Researcher: The target is a 2Fe-2S ferredoxin from Rhodospirillaceae.

Target sequence: MPKIIFYKEQGMRTEIEVQPGQTLLEVAREHDIDIEGTCEGNLACATCHLIIDKDWSSKIPQATEDERDMLDLVNGLTVNSRLGCQIKVTDDLNGLIVFVPVAC

Starting nanobody, numbered sequentially: QVQLQESGGGLVQPGGSLRLSCAASGSFFGFYNMGWYRQAPGKQREQVATIDFKGDLTYADSVKGRFTISRDNAKNTVYLQMNSLKPEDTAVYYCNAESRVEGGPGAESWGQGTQVTVSS

Here is the predicted structure of the unmutated complex.
Amino acid sequence: MPKIIFYKEQGMRTEIEVQPGQTLLEVAREHDIDIEGTCEGNLACATCHLIIDKDWSSKIPQATEDERDMLDLVNGLTVNSRLGCQIKVTDDLNGLIVFVPVAC
Amino acid sequence: QVQLQESGGGLVQPGGSLRLSCAASGSFFGFYNMGWYRQAPGKQREQVATIDFKGDLTYADSVKGRFTISRDNAKNTVYLQMNSLKPEDTAVYYCNAESRVEGGPGAESWGQGTQVTVSS
């Protein structure tokens, strides 16, 4: 099972073994990782903001135009910012490093 | 685009100790690789110690066992504890930050430096 590694700004690290097919948002919620607000996973809000480690960003499908438009609403946007509801875990993402920003 | 400010330098006798601090301002401090570098007059800047976002440490051979790098993400601060100081440790010490979450020119920042002088 692929492992996903979440880092929070205060240095907390959580390593989670994940069934392929779950989104990063679903994984975070099932394991009580604080993501800002309540996002329903339908690209209707920008509250599932996660940041992909720069060494991993090229290994994940690029954001769609719709996702990029929603990301424009995010405070603290970076070049590697994504919405967690838009990234499905696959076997080739084993070891993926994801940063969880502090809500504004 | 973190901004860095070093402090804690000064004049100390050989065998003495100093603790350098590097205060960071800006977002995402916990997602930065941090490091201390030094430059003596007429010499190239050299790596002294690093601590990455995972907490993994490196040290230059010349300082192993004498210097300790640490970070406090709650205070946005990196420290360098320098023990058993030698005259050859005399240099300007610089703090460096490298972002894991940003790219381009703003991905790396340097402080202004703090002078450490080890002399009797």

Modeller: Every structure and binding outcome here comes from computation, not from experimental measurement.

Researcher: The first round makes V101A and G103T in CDR3. V101 touches target I51, T78 and F99, while G103 grazes target V79. What happens?

Modeller: Predicted affinity increases, and this becomes the template. A101 gives up target F99 but keeps I51 and T78 and adds backbone hydrogen bonds to N80. T103 meets target K54, and binder E102 bonds to the target's V79 backbone. A smaller side chain may let the loop settle closer, though either substitution could be responsible.

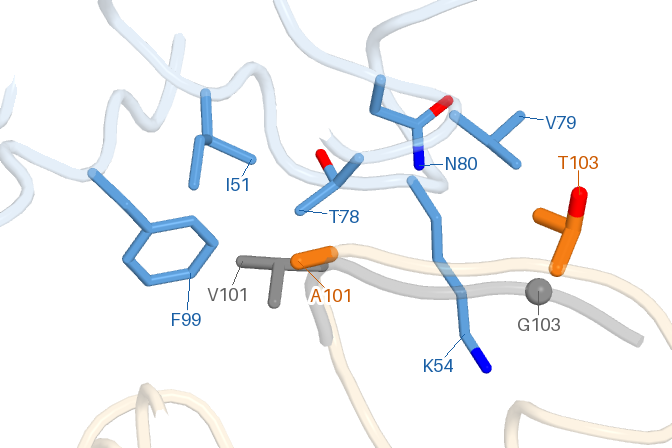
V101A and G103T near target I51, K54, T78 and N80, with old side chains gray, new ones orange and target residues blue. Here and below, any dashes link polar atoms that lie close in one sampled model; the text follows the consensus of the predictions, so the two can differ.

Researcher: Next come G30K, K54Y, R100W and E102W. G30 brushes target E9, and binder K54 touches target Y7. R100 forms salt bridges with target D53 and D55, and E102 lies along target T78 and V79.

Modeller: Predicted affinity decreases sharply, and no reliable complex emerges. Tryptophan cannot replace arginine's charge pairing, one plausible cause among the four changes.

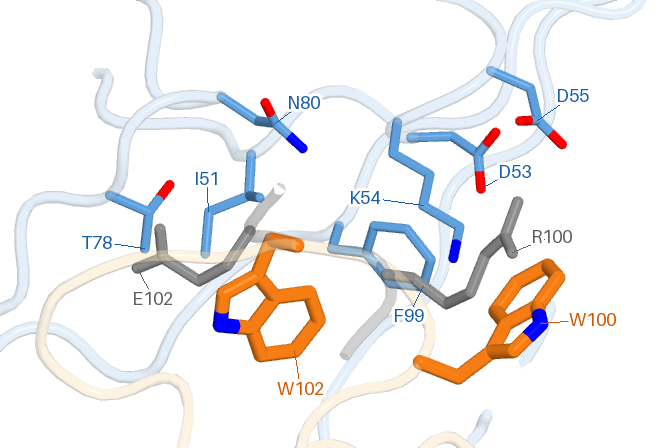
R100W and E102W with target D53, K54, D55 and T78.

Researcher: What about F28M with R100K? F28, in CDR1, touches target E9, I51, T78 and P101, and R100 pairs with the two aspartates.

Modeller: There is a large decrease in predicted affinity. M28 retains only target E9. K100 keeps both salt bridges, but neighboring A101 loses target T78 and a bond to N80. Charge alone may not be enough at 100.

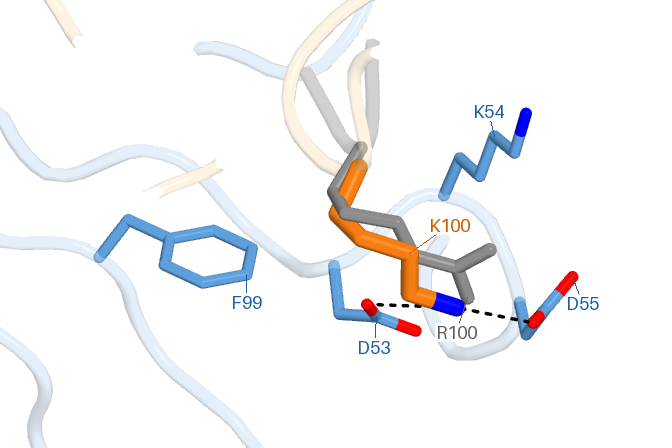
R100K with target D53, K54, D55 and F99.

Researcher: Suppose F28M comes with E98D instead. E98, in CDR3, forms a salt bridge with target K54.

Modeller: Predicted affinity increases, giving a new template. D98 keeps the bridge, M28 rests against target I51, G76 and T78, and T103 trades target K54 for a hydrogen bond to N80. Methionine is tolerated here, which casts suspicion on R100K in the previous round.

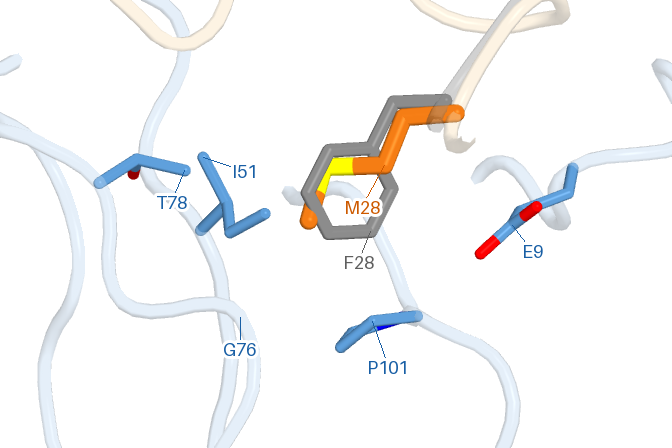
F28M with target E9, I51, G76, T78 and P101.

Researcher: Now M28Y, N33D, M34L and D56E. M28 has those three contacts, while the others make no lasting contact with the target.

Modeller: Predicted affinity increases again, and all four enter the template. Y28 keeps methionine's contacts, adds target P101 and hydrogen-bonds to the G76 backbone. A ring with a hydroxyl seems suited to this partly polar patch. The other three still sit off the interface, though indirect contributions are possible.

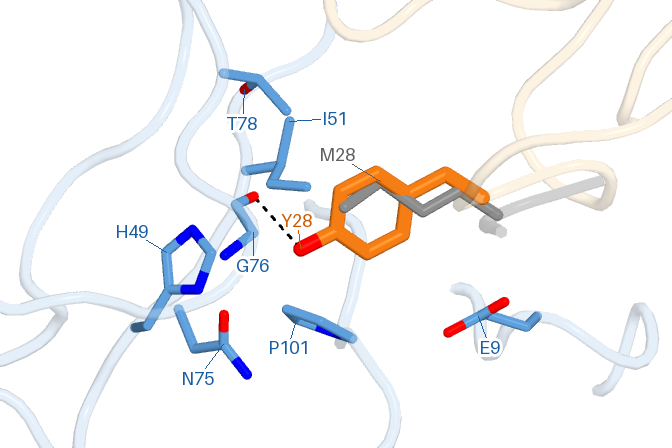
M28Y with target I51, G76, T78 and P101.

Researcher: How about F53L, D98S, S99Q and A101L? F53, in CDR2, lies against target Y7, I97 and F99. D98 and the S99 backbone engage target K54, and A101 sits by target I51, T78 and N80.

Modeller: Predicted affinity decreases steeply. L53 holds only target Y7, and both the salt bridge at 98 and the hydrogen bond at 99 disappear. L101 reaches target F99 but loses T78. The damage is probably shared.

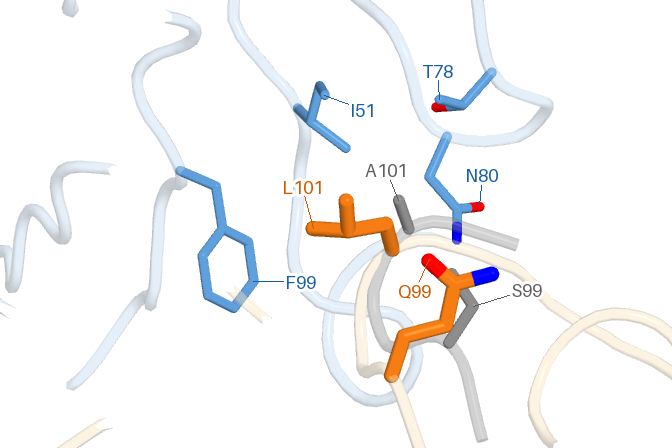
A101L and S99Q with target I51, T78, N80 and F99.

Researcher: And F53R with K54Y? Both binder residues touch target Y7, and F53 also covers I97 and F99.

Modeller: The result is a large decrease in predicted affinity, with no dependable placement. Arginine probably suits that hydrophobic patch poorly, although K54Y also appeared in an earlier losing design.

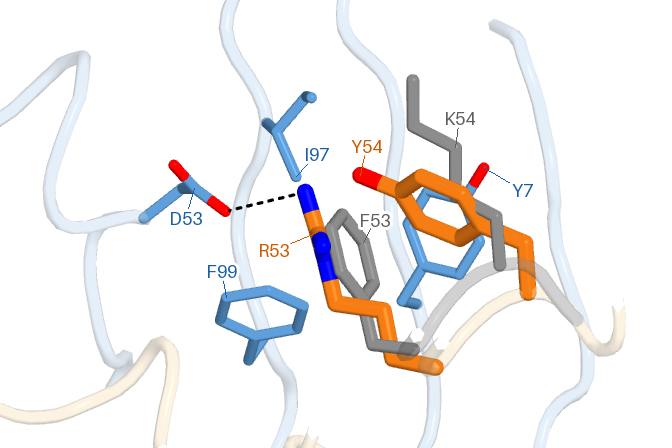
F53R and K54Y with target Y7, D53, I97 and F99.

Researcher: Take Y28I, K54R, S99T and E102Q. Y28 and E102 bond to the target backbone at G76 and V79. Binder K54 touches target Y7, and S99 bonds to target K54.

Modeller: Predicted affinity decreases greatly. I28 touches only target E9, R54 merely skims target Y7 and I97, and Q102 loses its hydrogen bond, while T99 keeps its own. Losing the tyrosine's broad footprint likely contributes.

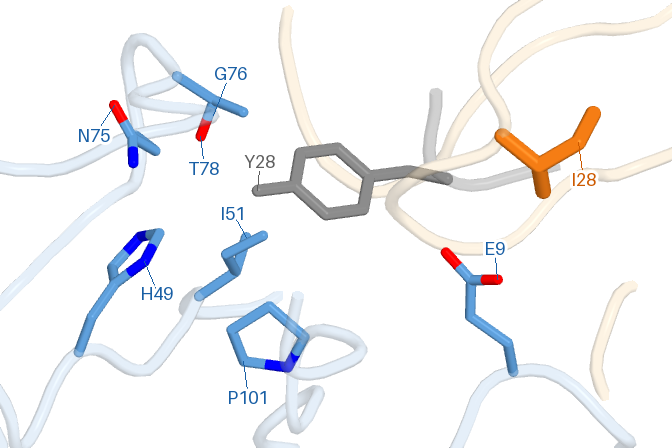
Y28I with target E9, I51, G76, T78 and P101.

Researcher: Then D33N and E102D? D33 is off the interface, and E102 contacts target T78 and V79.

Modeller: Predicted affinity decreases. N33 stays clear of the target, D102 makes only glancing contacts, and T103 loses its bond to target N80. Aspartate keeps the charge but is probably too short to bond to the V79 backbone.

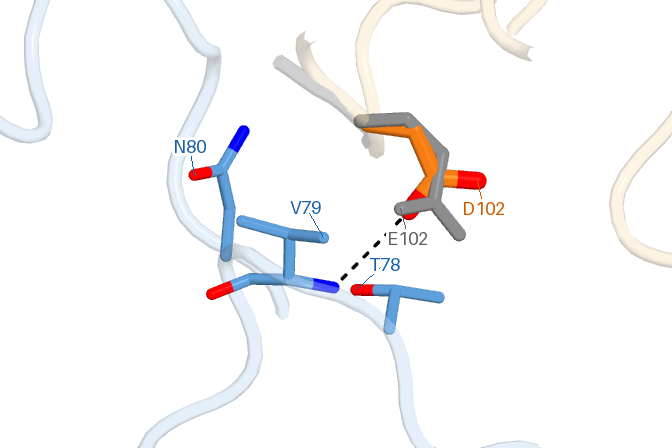
E102D with target T78, V79 and N80.

Researcher: Consider F53E and A101I. F53 covers target Y7, I97 and F99, and A101 nestles against target I51 and T78.

Modeller: A steep decrease in predicted affinity follows, without a credible binding arrangement. Burying a carboxylate against hydrophobic residues is costly, and branched isoleucine may crowd the loop.

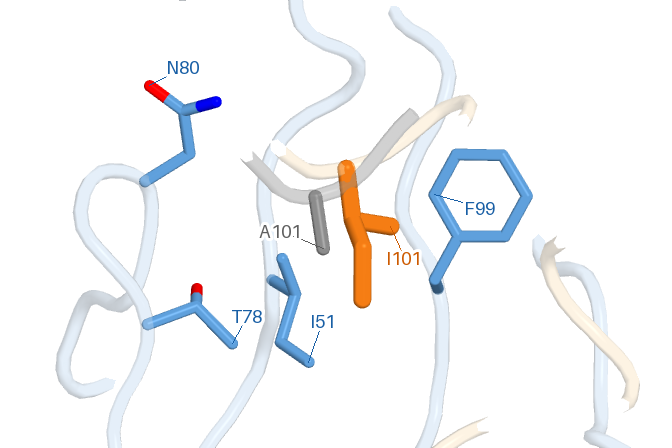
A101I with target I51, T78, N80 and F99.

Researcher: What do F29L and R100I do? F29 grazes target E9. R100 contacts target K54 and F99 besides the aspartates.

Modeller: Predicted affinity decreases heavily, and the complex is uncertain. Isoleucine offers target D53 and D55 no counter-charge, which seems likelier to matter than the marginal contact at 29.

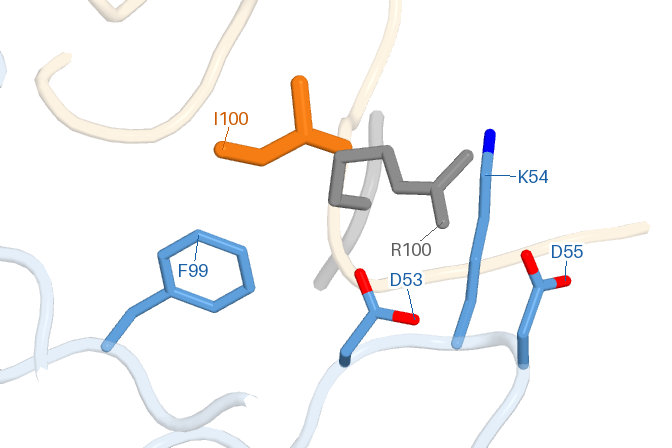
R100I with target D53, K54, D55 and F99.

Researcher: Next are F31G and F53W. F31, in CDR1, spans target K8, E9, I51, F99 and V100, and F53 also touches target F99.

Modeller: Predicted affinity decreases sharply, with no convincing fit. Glycine removes a widely contacting ring, which could be enough, so tryptophan's own effect at 53 is unclear.

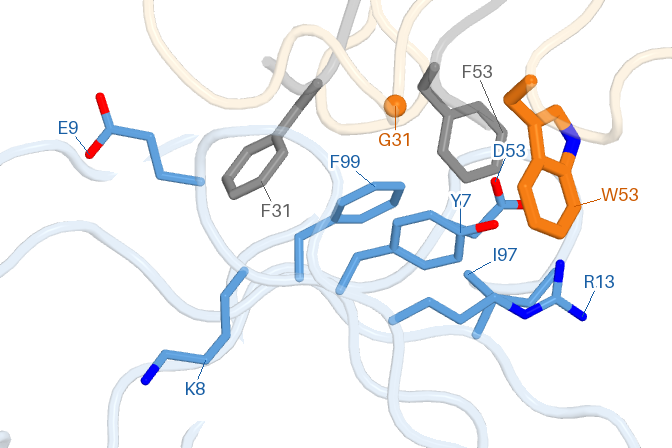
F31G and F53W with target Y7, K8, E9, I97 and F99.

Researcher: And F31K with R100Y? Both original residues touch target F99, and R100 supplies two salt bridges.

Modeller: The decrease in predicted affinity is large, and no arrangement is trustworthy. Lysine puts charge by a hydrophobic surface while tyrosine removes it from an acidic one, and both probably hurt.

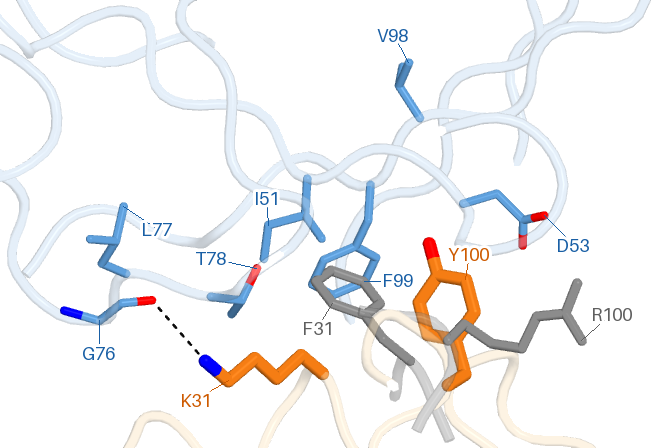
R100Y and F31K with target I51, D53 and F99.

Researcher: What of Y28M and T103P? Y28 contacts target I51, G76, T78 and P101, and T103 hydrogen-bonds to target N80.

Modeller: Predicted affinity decreases. M28 keeps only target T78, and P103 touches target V79 without the N80 bond. Binder A101 and E102 also loosen from target T78. This fits a useful role for tyrosine, but proline may distort CDR3 too.

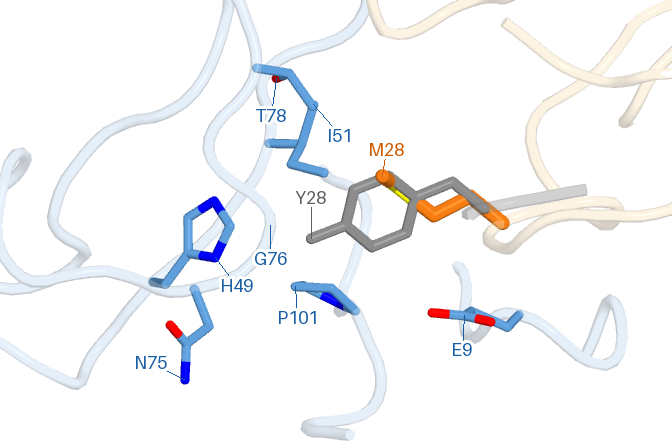
Y28M with target I51, G76, T78 and P101.

Researcher: Now F31M, F53A, D98R and A101Q. The phenylalanines share target F99, D98 pairs with target K54, and A101 bonds to target T78 and N80.

Modeller: Predicted affinity decreases greatly, leaving no well-defined complex. Two rings are gone, and arginine would presumably repel the target lysine that aspartate attracted. No single cause stands out.

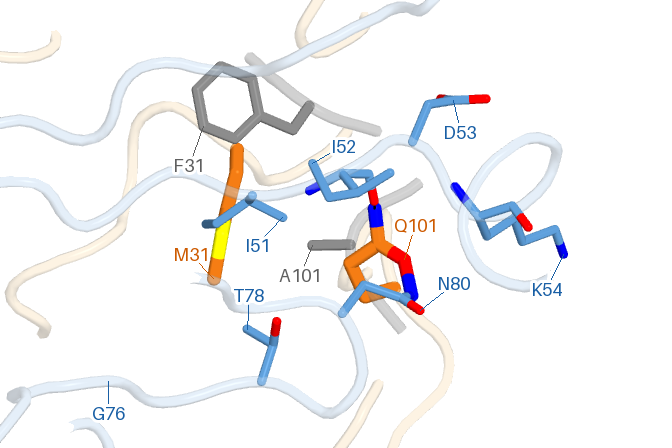
A101Q and F31M with target I51, K54, T78 and N80.

Researcher: How does F31M fare with R100K? F31 reaches from target K8 and E9 to I51, F99 and V100, and R100 bridges target D53 and D55.

Modeller: Another large decrease in predicted affinity results. M31 keeps only target I51 and F99, and A101 loses target I51. K100 again preserves the salt bridges, so arginine's broad, flat tip may matter beyond its charge, though the lost ring is an equally plausible cause.

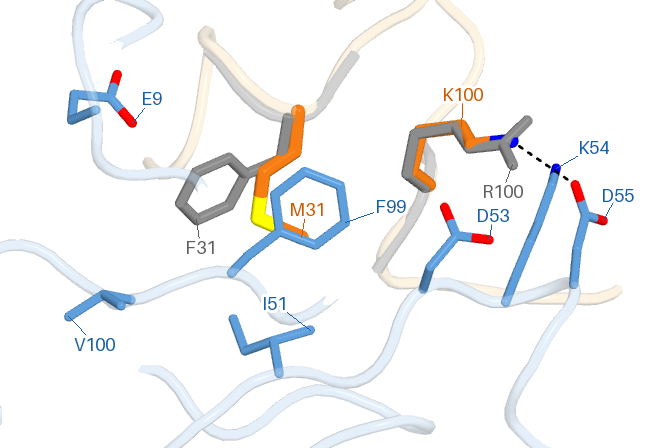
R100K and F31M with target E9, I51, D53, D55 and F99.

Researcher: What about Y28F, F31L, F53D and T103L? Y28 and T103 hydrogen-bond to target G76 and N80, while F31 and F53 lie against target F99 and its neighbors.

Modeller: Predicted affinity decreases steeply, and the binder finds no reliable position. Both hydrogen-bonding hydroxyls go, and a charge meets the hydrophobic patch. The starting design has F28, so the other substitutions are stronger suspects.

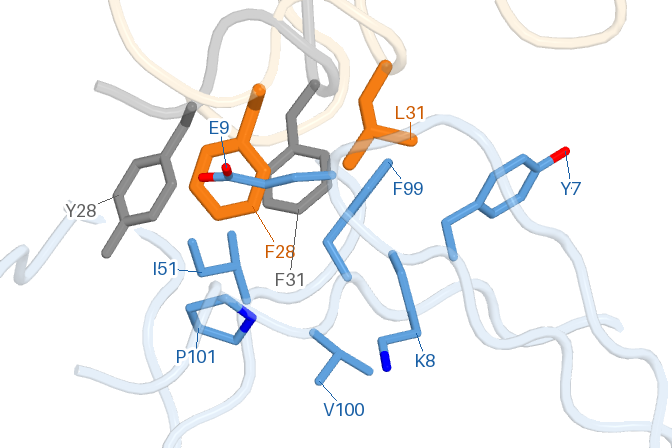
Y28F and F31L with target E9, I51, F99, V100 and P101.

Researcher: And F53L with S99A? F53 touches target Y7, I97 and F99, and the S99 backbone bonds to target K54.

Modeller: Predicted affinity decreases by a wide margin. L53 again keeps only target Y7, A99 loses the hydrogen bond, and A101 slips from target T78. Leucine seems too small to cover the patch, although both F53L designs also change 99.

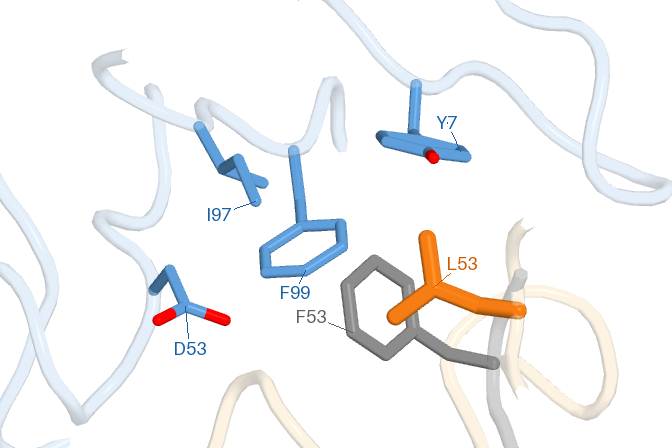
F53L with target Y7, D53, I97 and F99.

Researcher: Which design is best overall?

Modeller: The template from round five, carrying F28Y, N33D, M34L, D56E, E98D, V101A and G103T. Its modelled interface is confident, and its predicted affinity is far above the starting design's.

Its sequence: QVQLQESGGGLVQPGGSLRLSCAASGSYFGFYDLGWYRQAPGKQREQVATIDFKGELTYADSVKGRFTISRDNAKNTVYLQMNSLKPEDTAVYYCNADSRAETGPGAESWGQGTQVTVSS

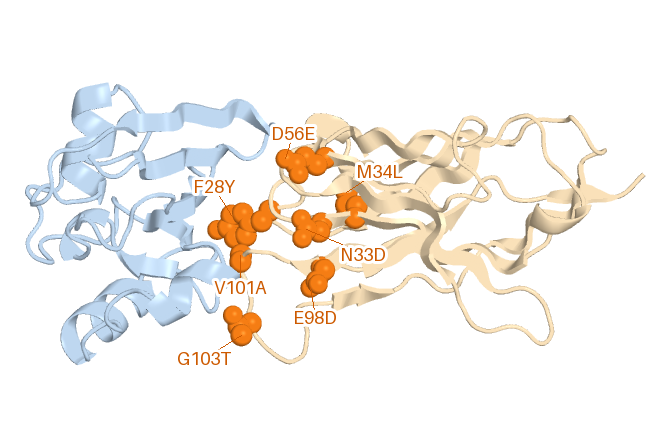
The final complex, with the target pale blue, the binder pale orange and side chains that differ from the start as orange spheres.

Researcher: What does this target want from a binder?

Modeller: The predictions favor three aromatic residues: Y28 against target I51, G76, T78 and P101, and F31 and F53 over the hydrophobic surface around target F99. In CDR3 they favor arginine at 100 for target D53 and D55, an acid at 98 for target K54, and small residues at 99 and 101, whose backbones form hydrogen bonds. E102 supplies the reach to the target's V79 backbone, and T103 a hydroxyl for target N80.

They disfavor charged or smaller residues at 31 and 53, bulk at 101, shortening 102, and replacing R100, even with lysine. Every round combines substitutions, so these preferences are inferred from recurring patterns and contacts.